# Substitutions in a minibinder against a DUF952 protein

The starting design is a 64-residue helical minibinder set against a DUF952 domain-containing protein from the Terrabacteria group. All structures and binding outcomes here are computed rather than measured.

Target sequence: MSMILHIAYRAQWERGQAEGAYQAESLATQGFIHTSRPDQLLGVANAIFKGQTDLVLLYVDPGKVSAEIKYEVPSGSHEAFPHIYGLLSTSAVIKVVDFLPDDNGLFALPADLASPE

Starting binder sequence: MMSEEEKEKIRKILKELYKKVRKLIKEAEEIKEKEGVDDEEIDKLILELKMIAWKIEVMLHRLQ

Co-folded model of the target and the binder:
């Protein structure tokens, strides 16, 4: 399973659905859309999006993404993160779920991504 | 819990910081292109600045 995940503001995803292509603000300001492997998701969610309630989680099939996907390692990290260098066609998004924090503002891995342990 | 006055002060600081970080990213990328610099550590540093910009973007969204 090579699926990648994008944490999106609900309004931005809805706008992308109406237009047939999704973009995050980061595409304009940084040159790419941030995505994560399933094992990277919670670290990003809890470090960056803690407490936010207007989010959805986009499940992206990288084989359906027409833009270039680069795996890049930021300084001080040992992990590569997938970055989409272009618009994300909504046809590449295979599942969308509400992505809501708990009462402490922290996120849990959706059940379909959780380890079978 | 922050007051609206406190939120506005933080918004102003974050907007100023965001502008500076984005300017540094743009300038670093332009220097790399013009000078033909191909240095893995400089590339990683630029990516780290982009990660900082991303965190600021999310913080500003939260403070709307």
């Amino acid at each position: 399973m090579s699926m990648i995940l994008h944490i999106a503001y609900r309004a931005q995803w809805e706008r992308g659905q109406a237009e047939g292509a999704y973009q995050a603000e980061s595409l304009a300001t940084q040159g790419f859309i941030h995505t994560s492997r399933p094992d990277q998701l919670l670290g990003v969610a809890n470090a960056i999006f803690k407490g936010q309630t207007d989010l959805v989680l986009l499940y992206v099939d990288p084989g359906k993404v027409s833009a270039e996907i680069k795996y890049e390692v930021p300084s001080g990290s040992h992990e590569a993160f997938p970055h989409i260098y272009g618009l994300l066609s909504t046809s590449a998004v295979i599942k969308v779920v509400d992505f809501l924090p708990d009462d402490n503002g922290l996120f849990a891995l959706p059940a379909d991504l959780a380890s079978p342990e | 819990m922050m007051s609206e006055e406190e939120k506005e002060k933080i918004r102003k600081i974050l907007k100023e910081l965001y502008k500076k970080v984005r300017k540094l990213i743009k300038e670093a990328e332009e220097i790399k292109e013009k000078e033909g610099v191909d240095d893995e550590e400089i590339d990683k540093l630029i990516l780290e600045l982009k990660m900082i910009a991303w965190k600021i973007e999310v913080m500003l969204h939260r403070l709307q």

The binder meets the target mostly through its second helix. Near one end of the contact surface, binder L47 lies against target F32 and the E72, V73, P74 stretch, with binder E48 beside target S75. Binder K50 hydrogen-bonds to the backbone of target Q30, and binder M51 touches target H34 and P74.

Further along, binder W54 and V58 share a hydrophobic patch around target I48 and F49. Binder E57 hydrogen-bonds to target T29 and Q30, close to the like-charged target E25, while binder H61 reaches target Y9 and D54. From the first helix, binder R22 rests on target T29.

Each substitution is made in the binder and compared with the baseline, meaning the best design so far.

## Trial 1: E48D

E48D, compared with the starting design, produces tighter predicted binding. On the second helix, the original glutamate only leans against S75 in a target loop. Aspartate keeps that contact and adds hydrogen bonds to both the serine's side chain and its backbone. The charge is unchanged, so the likely benefit is a shorter side chain that holds its polar end at a suitable distance. E48D enters the baseline.

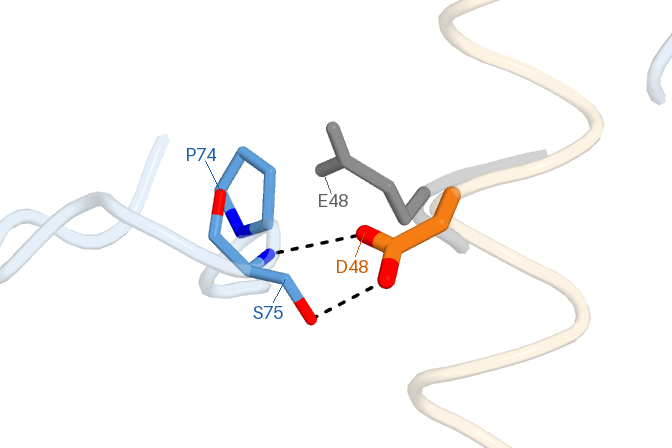
E48D beside target P74 and S75, with the old side chain in gray, the new one in orange and target residues in blue. These views use one predicted model apiece and draw its polar contacts as dashes; the description keeps to bonds found in a majority of the models.

## Trial 2: W54N

After W54N, the binder is predicted to bind far more loosely. The tryptophan projects from the second helix across target H34, V44, I48 and F49, and with asparagine there the model finds no reliable placement for the binder. A small polar amide probably cannot replace the broad ring system that covers this largely nonpolar surface. Binder W54 stays.

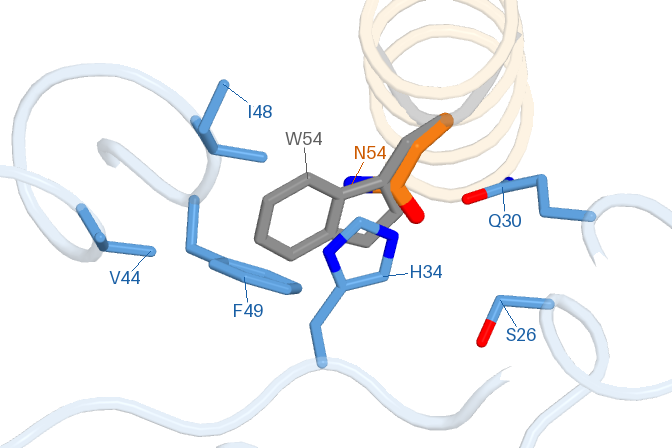
W54N laid onto the earlier design's pose, among target H34, V44, I48 and F49.

## Trial 3: V58H

The V58H variant's modelled engagement with the target remains steady. One turn beyond the tryptophan, valine touches target I48 and F49 and makes a backbone hydrogen bond with target Q52. Histidine preserves all of this and also reaches target Y9, touching and hydrogen-bonding to it. The added bond may only repay the cost of drawing a polar group out of water. The baseline keeps valine.

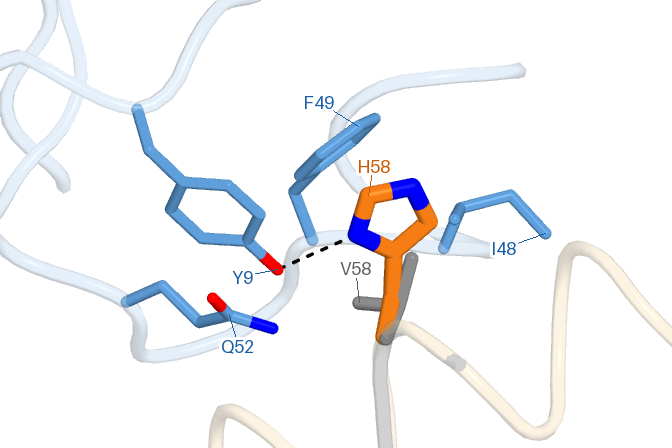
V58H with target Y9, I48, F49 and Q52.

## Trial 4: Y18H

Variant Y18H is predicted to be affinity-enhancing. In the baseline, this first-helix tyrosine hydrogen-bonds to target E25. Histidine gives up the bond and merely grazes target E25 and T29, while binder E57 gains a close contact with target T29. The smaller ring may let the neighbouring surfaces settle together, though the contacts do not clearly explain the gain. Y18H is carried forward with E48D.

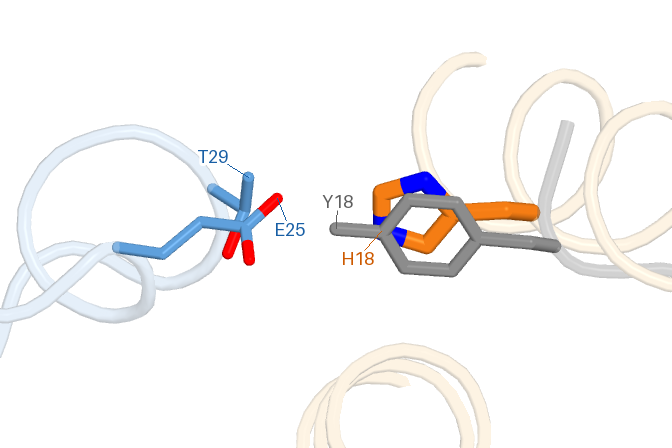
Y18H near target E25 and T29.

## Trial 5: R62L

Here R62L is expected to keep binding steady. Near the end of the second helix, arginine hydrogen-bonds to the backbone of target I48. Leucine cannot form that side-chain bond and rests against target Q52 instead. Either the exchange is even or this peripheral position contributes little. The baseline retains arginine.

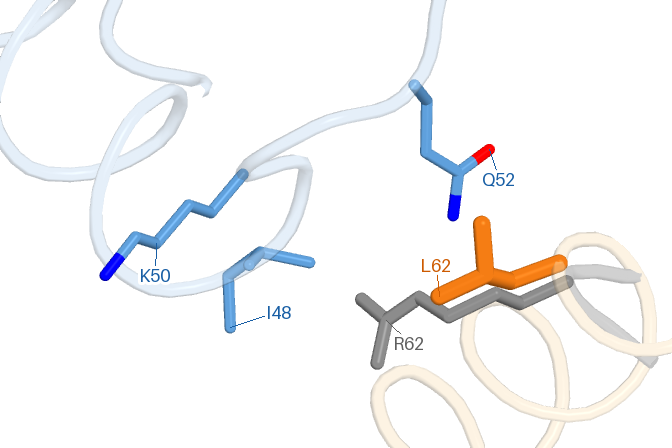
R62L alongside target I48, K50 and Q52.

## Trial 6: R22L

R22L, set against the baseline, produces tighter modelled binding. Both arginine and leucine lie against target T29 from the first helix, so the contacts alone do not account for the difference. Leucine plausibly offers the threonine's methyl group a compact nonpolar partner, without a long, flexible, charged side chain to accommodate. R22L joins E48D and Y18H in the baseline.

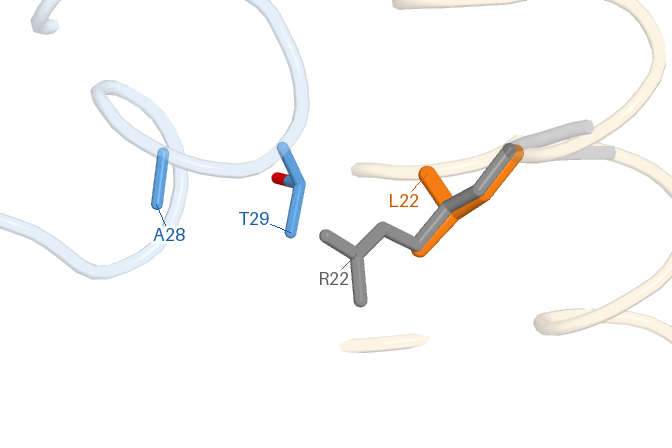
R22L next to target A28 and T29.

## Trial 7: W54N

After W54N in this updated baseline, the binder is again expected to bind far more loosely. Tryptophan still spans target H34, V44, I48 and F49, and the asparagine variant again lacks a dependable bound arrangement. The gains on the first helix do not appear to compensate for losing the large ring. The substitution is dropped.

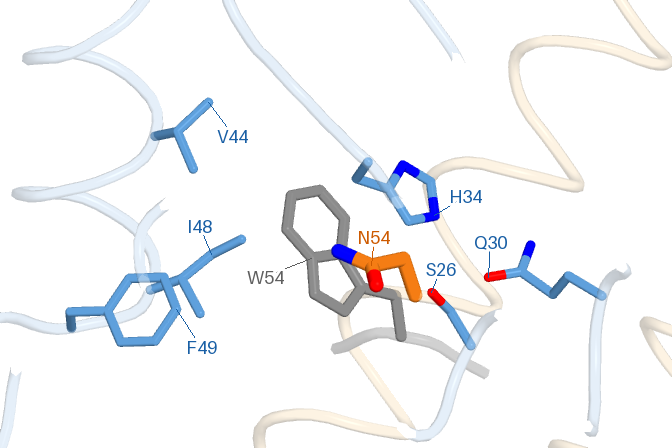
W54N in the setting of target H34, V44, I48 and F49.

## Trial 8: W54S

The W54S variant's predicted engagement with the target fades sharply. Serine is smaller still than asparagine, and the model cannot settle on how this variant sits. Both replacements remove the surface that meets target H34, V44, I48 and F49, which suggests that the tryptophan is an anchor. Since both are small and polar, they do not separate the need for bulk from the need for hydrophobicity. Tryptophan remains.

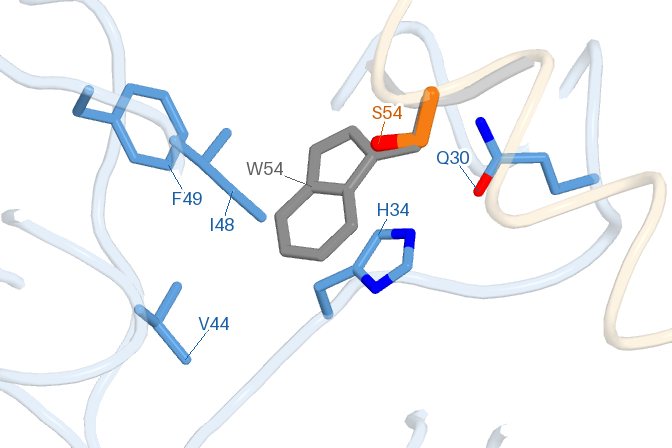
W54S superimposed on the earlier design's pose, with target H34, V44, I48 and F49.

## Trial 9: K50M

Variant K50M is predicted to be strongly affinity-lowering. The second-helix lysine lies along target Q30 and hydrogen-bonds to its backbone. Methionine touches target Q30 and F32 but loses the bond and the positive charge.

The neighbours shift too. Binder M51 loses contact with target F32 and H34, while binder L47, D48 and A53 pick up contacts with target V73, S75 and Q30, respectively. Extra packing apparently does not make up for the lysine's charged tip. The baseline is unchanged.

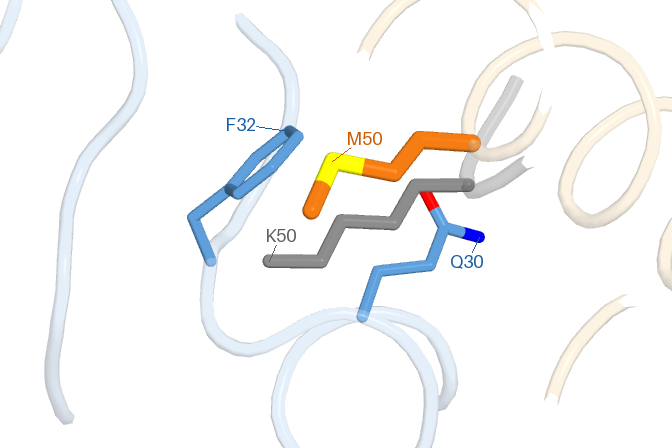
K50M against target Q30 and F32.

## Trial 10: L47K

Here L47K is expected to lower binding substantially. In the baseline, this second-helix leucine nestles against target F32 and E72. Lysine might seem a good partner for the glutamate, yet no trustworthy complex emerges. The site probably calls for nonpolar packing against the phenylalanine, where a charged group would be costly to bury. Leucine is kept.

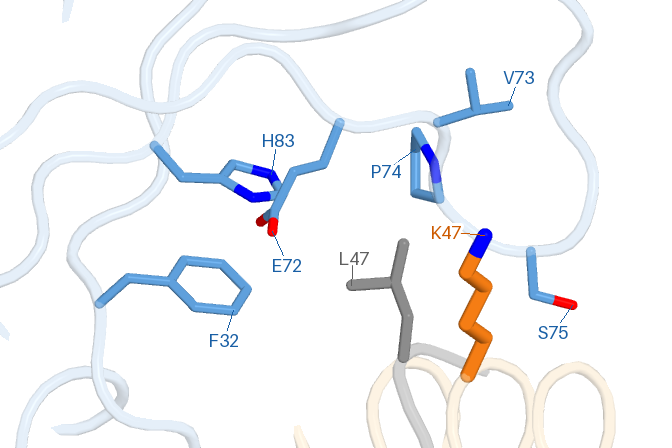
L47K among target F32, E72, V73, P74 and H83.

## Trial 11: K50Q

K50Q, relative to the baseline, produces much looser predicted binding. Glutamine preserves the lysine's contact with target Q30, including the hydrogen bond to its backbone, and adds a contact with target F32. As with K50M, binder M51 comes away from target F32 and H34.

Because the bond survives here, its loss cannot explain both results. Both substitutions remove the positive charge, which makes the charge, or lysine's particular reach, a more likely requirement. Lysine stays.

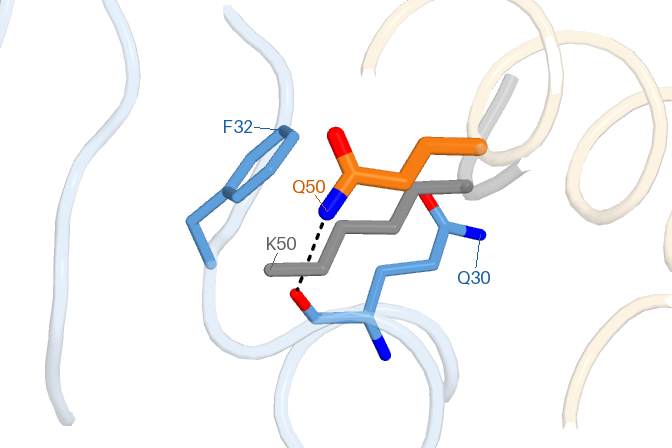
K50Q with target Q30 and F32.

## Trial 12: H18Q

After H18Q, the binder is predicted to bind more loosely. Histidine brushes target E25 and T29, whereas glutamine brushes only E25. Elsewhere, binder A53 gains contact with target Q30 and binder V58 forms a backbone hydrogen bond with target Q52, without offsetting the loss. Histidine now outperforms both tyrosine and glutamine, perhaps because a compact ring suits this edge, although such faint contacts leave the reason uncertain. Histidine is retained.

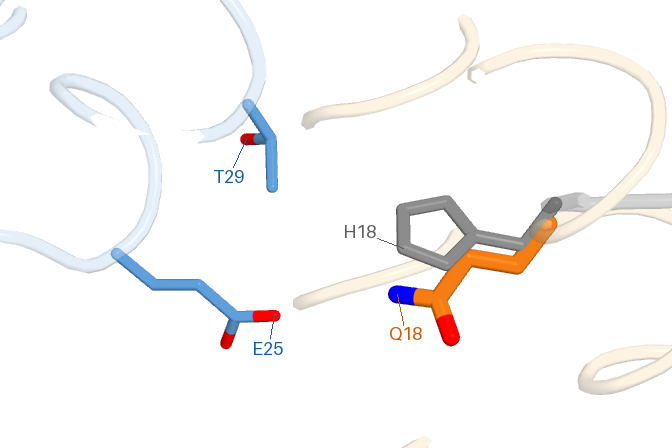
H18Q close to target E25 and T29.

## Trial 13: M51Q

The M51Q variant's computed engagement with the target holds steady. In the baseline, methionine reaches from the second helix to target F32, H34 and P74. Glutamine keeps only the P74 contact, while binder D48 and K50 gain contacts with target S75 and F32, respectively.

The methionine's contacts with target F32 and H34 thus seem dispensable, so their loss is unlikely to explain the K50M and K50Q results by itself. M51Q is not carried forward.

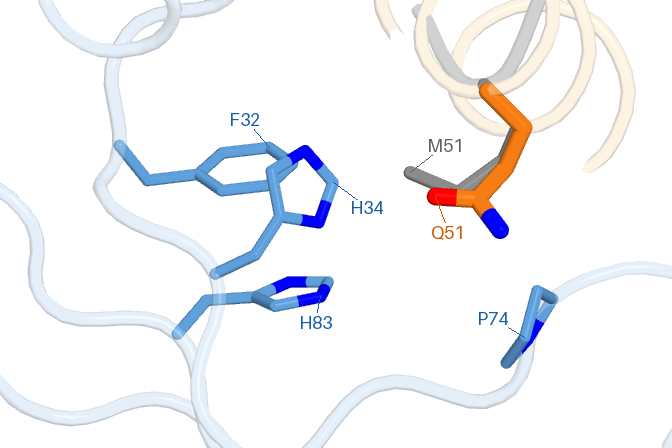
M51Q amid target F32, H34, P74 and H83.

## Trial 14: M51Y

Variant M51Y is modelled as affinity-enhancing. Tyrosine gives up the methionine's contact with target F32, keeps H34 and P74, and extends to H83 on a target strand, which it both touches and hydrogen-bonds to. Binder L47, D48 and K50 also gain contacts with target V73, S75 and F32, respectively.

The last two of those shifts also accompany M51Q, so the tyrosine itself is the likelier source of the gain. Its rigid ring can lie against proline and histidine while presenting a polar tip. M51Y enters the baseline.

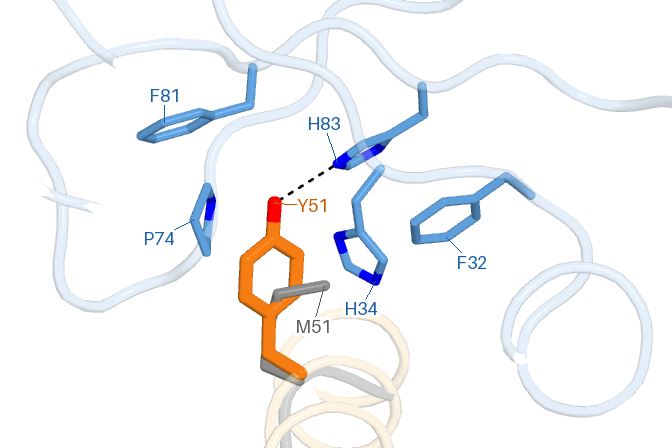
M51Y surrounded by target F32, H34, P74, F81 and H83.

## Trial 15: V58Q

Here V58Q is expected to leave binding about where it is. Glutamine maintains the valine's contacts with target I48 and F49, reaches and hydrogen-bonds to target Y9, and makes the backbone bond with target Q52. This closely repeats V58H. The position seems to tolerate different side chains that still meet the hydrophobic patch, with no evident reward for reaching Y9. Valine stays.

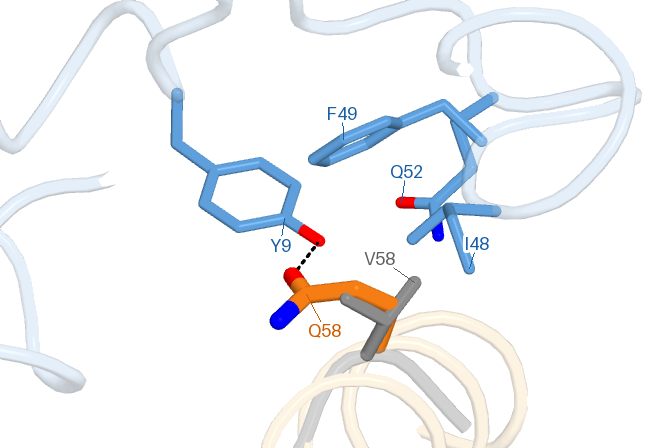
V58Q facing target Y9, I48, F49 and Q52.

## Trial 16: D48H

D48H, compared with the baseline, produces equivalent predicted binding. Histidine still touches target S75 and hydrogen-bonds to its backbone, but loses the aspartate's bond to the serine side chain. Binder L47 gains contact with target H83, and new hydrogen bonds link binder K55 to the backbone of target A47 and the backbone of binder V58 to target Q52.

These may offset the loss, but a negative charge does not appear essential here. The bond to the target S75 backbone is what aspartate and histidine share and the original glutamate lacks. Aspartate is kept.

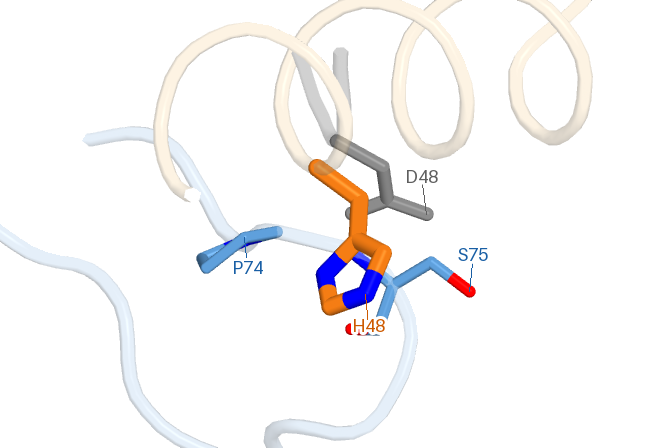
D48H beside target P74 and S75.

## The final design

The best design combines Y18H + R22L + E48D + M51Y. It is predicted to bind far better than the starting design, and its interface is modelled with confidence.

Final binder sequence: MMSEEEKEKIRKILKELHKKVLKLIKEAEEIKEKEGVDDEEIDKLILDLKYIAWKIEVMLHRLQ

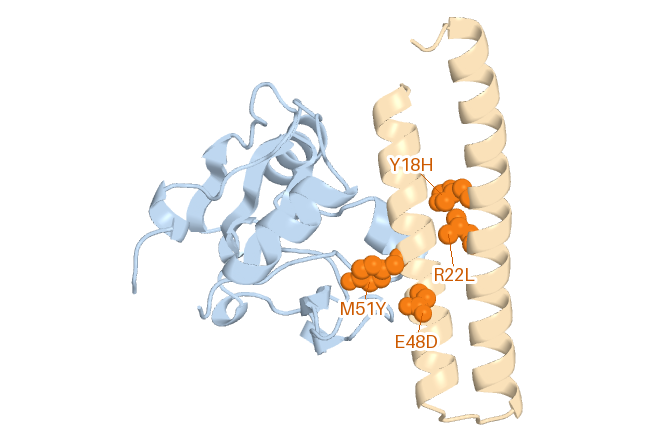
The whole final complex, with the target in pale blue, the binder in pale orange and the side chains that differ from the start as orange spheres.

## What this target wants from a binder

The predictions favor a helix anchored by binder positions 47, 50 and 54. Position 54 suits a large aromatic side chain, here tryptophan, over target H34, V44, I48 and F49. Position 47 suits a nonpolar leucine against target F32, and position 50 a lysine directed at the backbone of target Q30.

Around that core, the models prefer tyrosine at binder position 51, reaching target H83, and aspartate or histidine at 48, bonding to the backbone of target S75. On the first helix they favor histidine at 18 and leucine at 22, near target T29. Binder positions 58 and 62 tolerate the alternatives tried. Binder E57 and H61 supply hydrogen bonds in both the starting and final designs, but their importance is untested.

The predictions argue against small polar residues at binder position 54, lysine at 47, neutral replacements at 50 and glutamine at 18. They also caution against judging a substitution by hydrogen bonds alone, since an added bond at 58 brings no gain and a preserved bond at 50 does not prevent a large loss.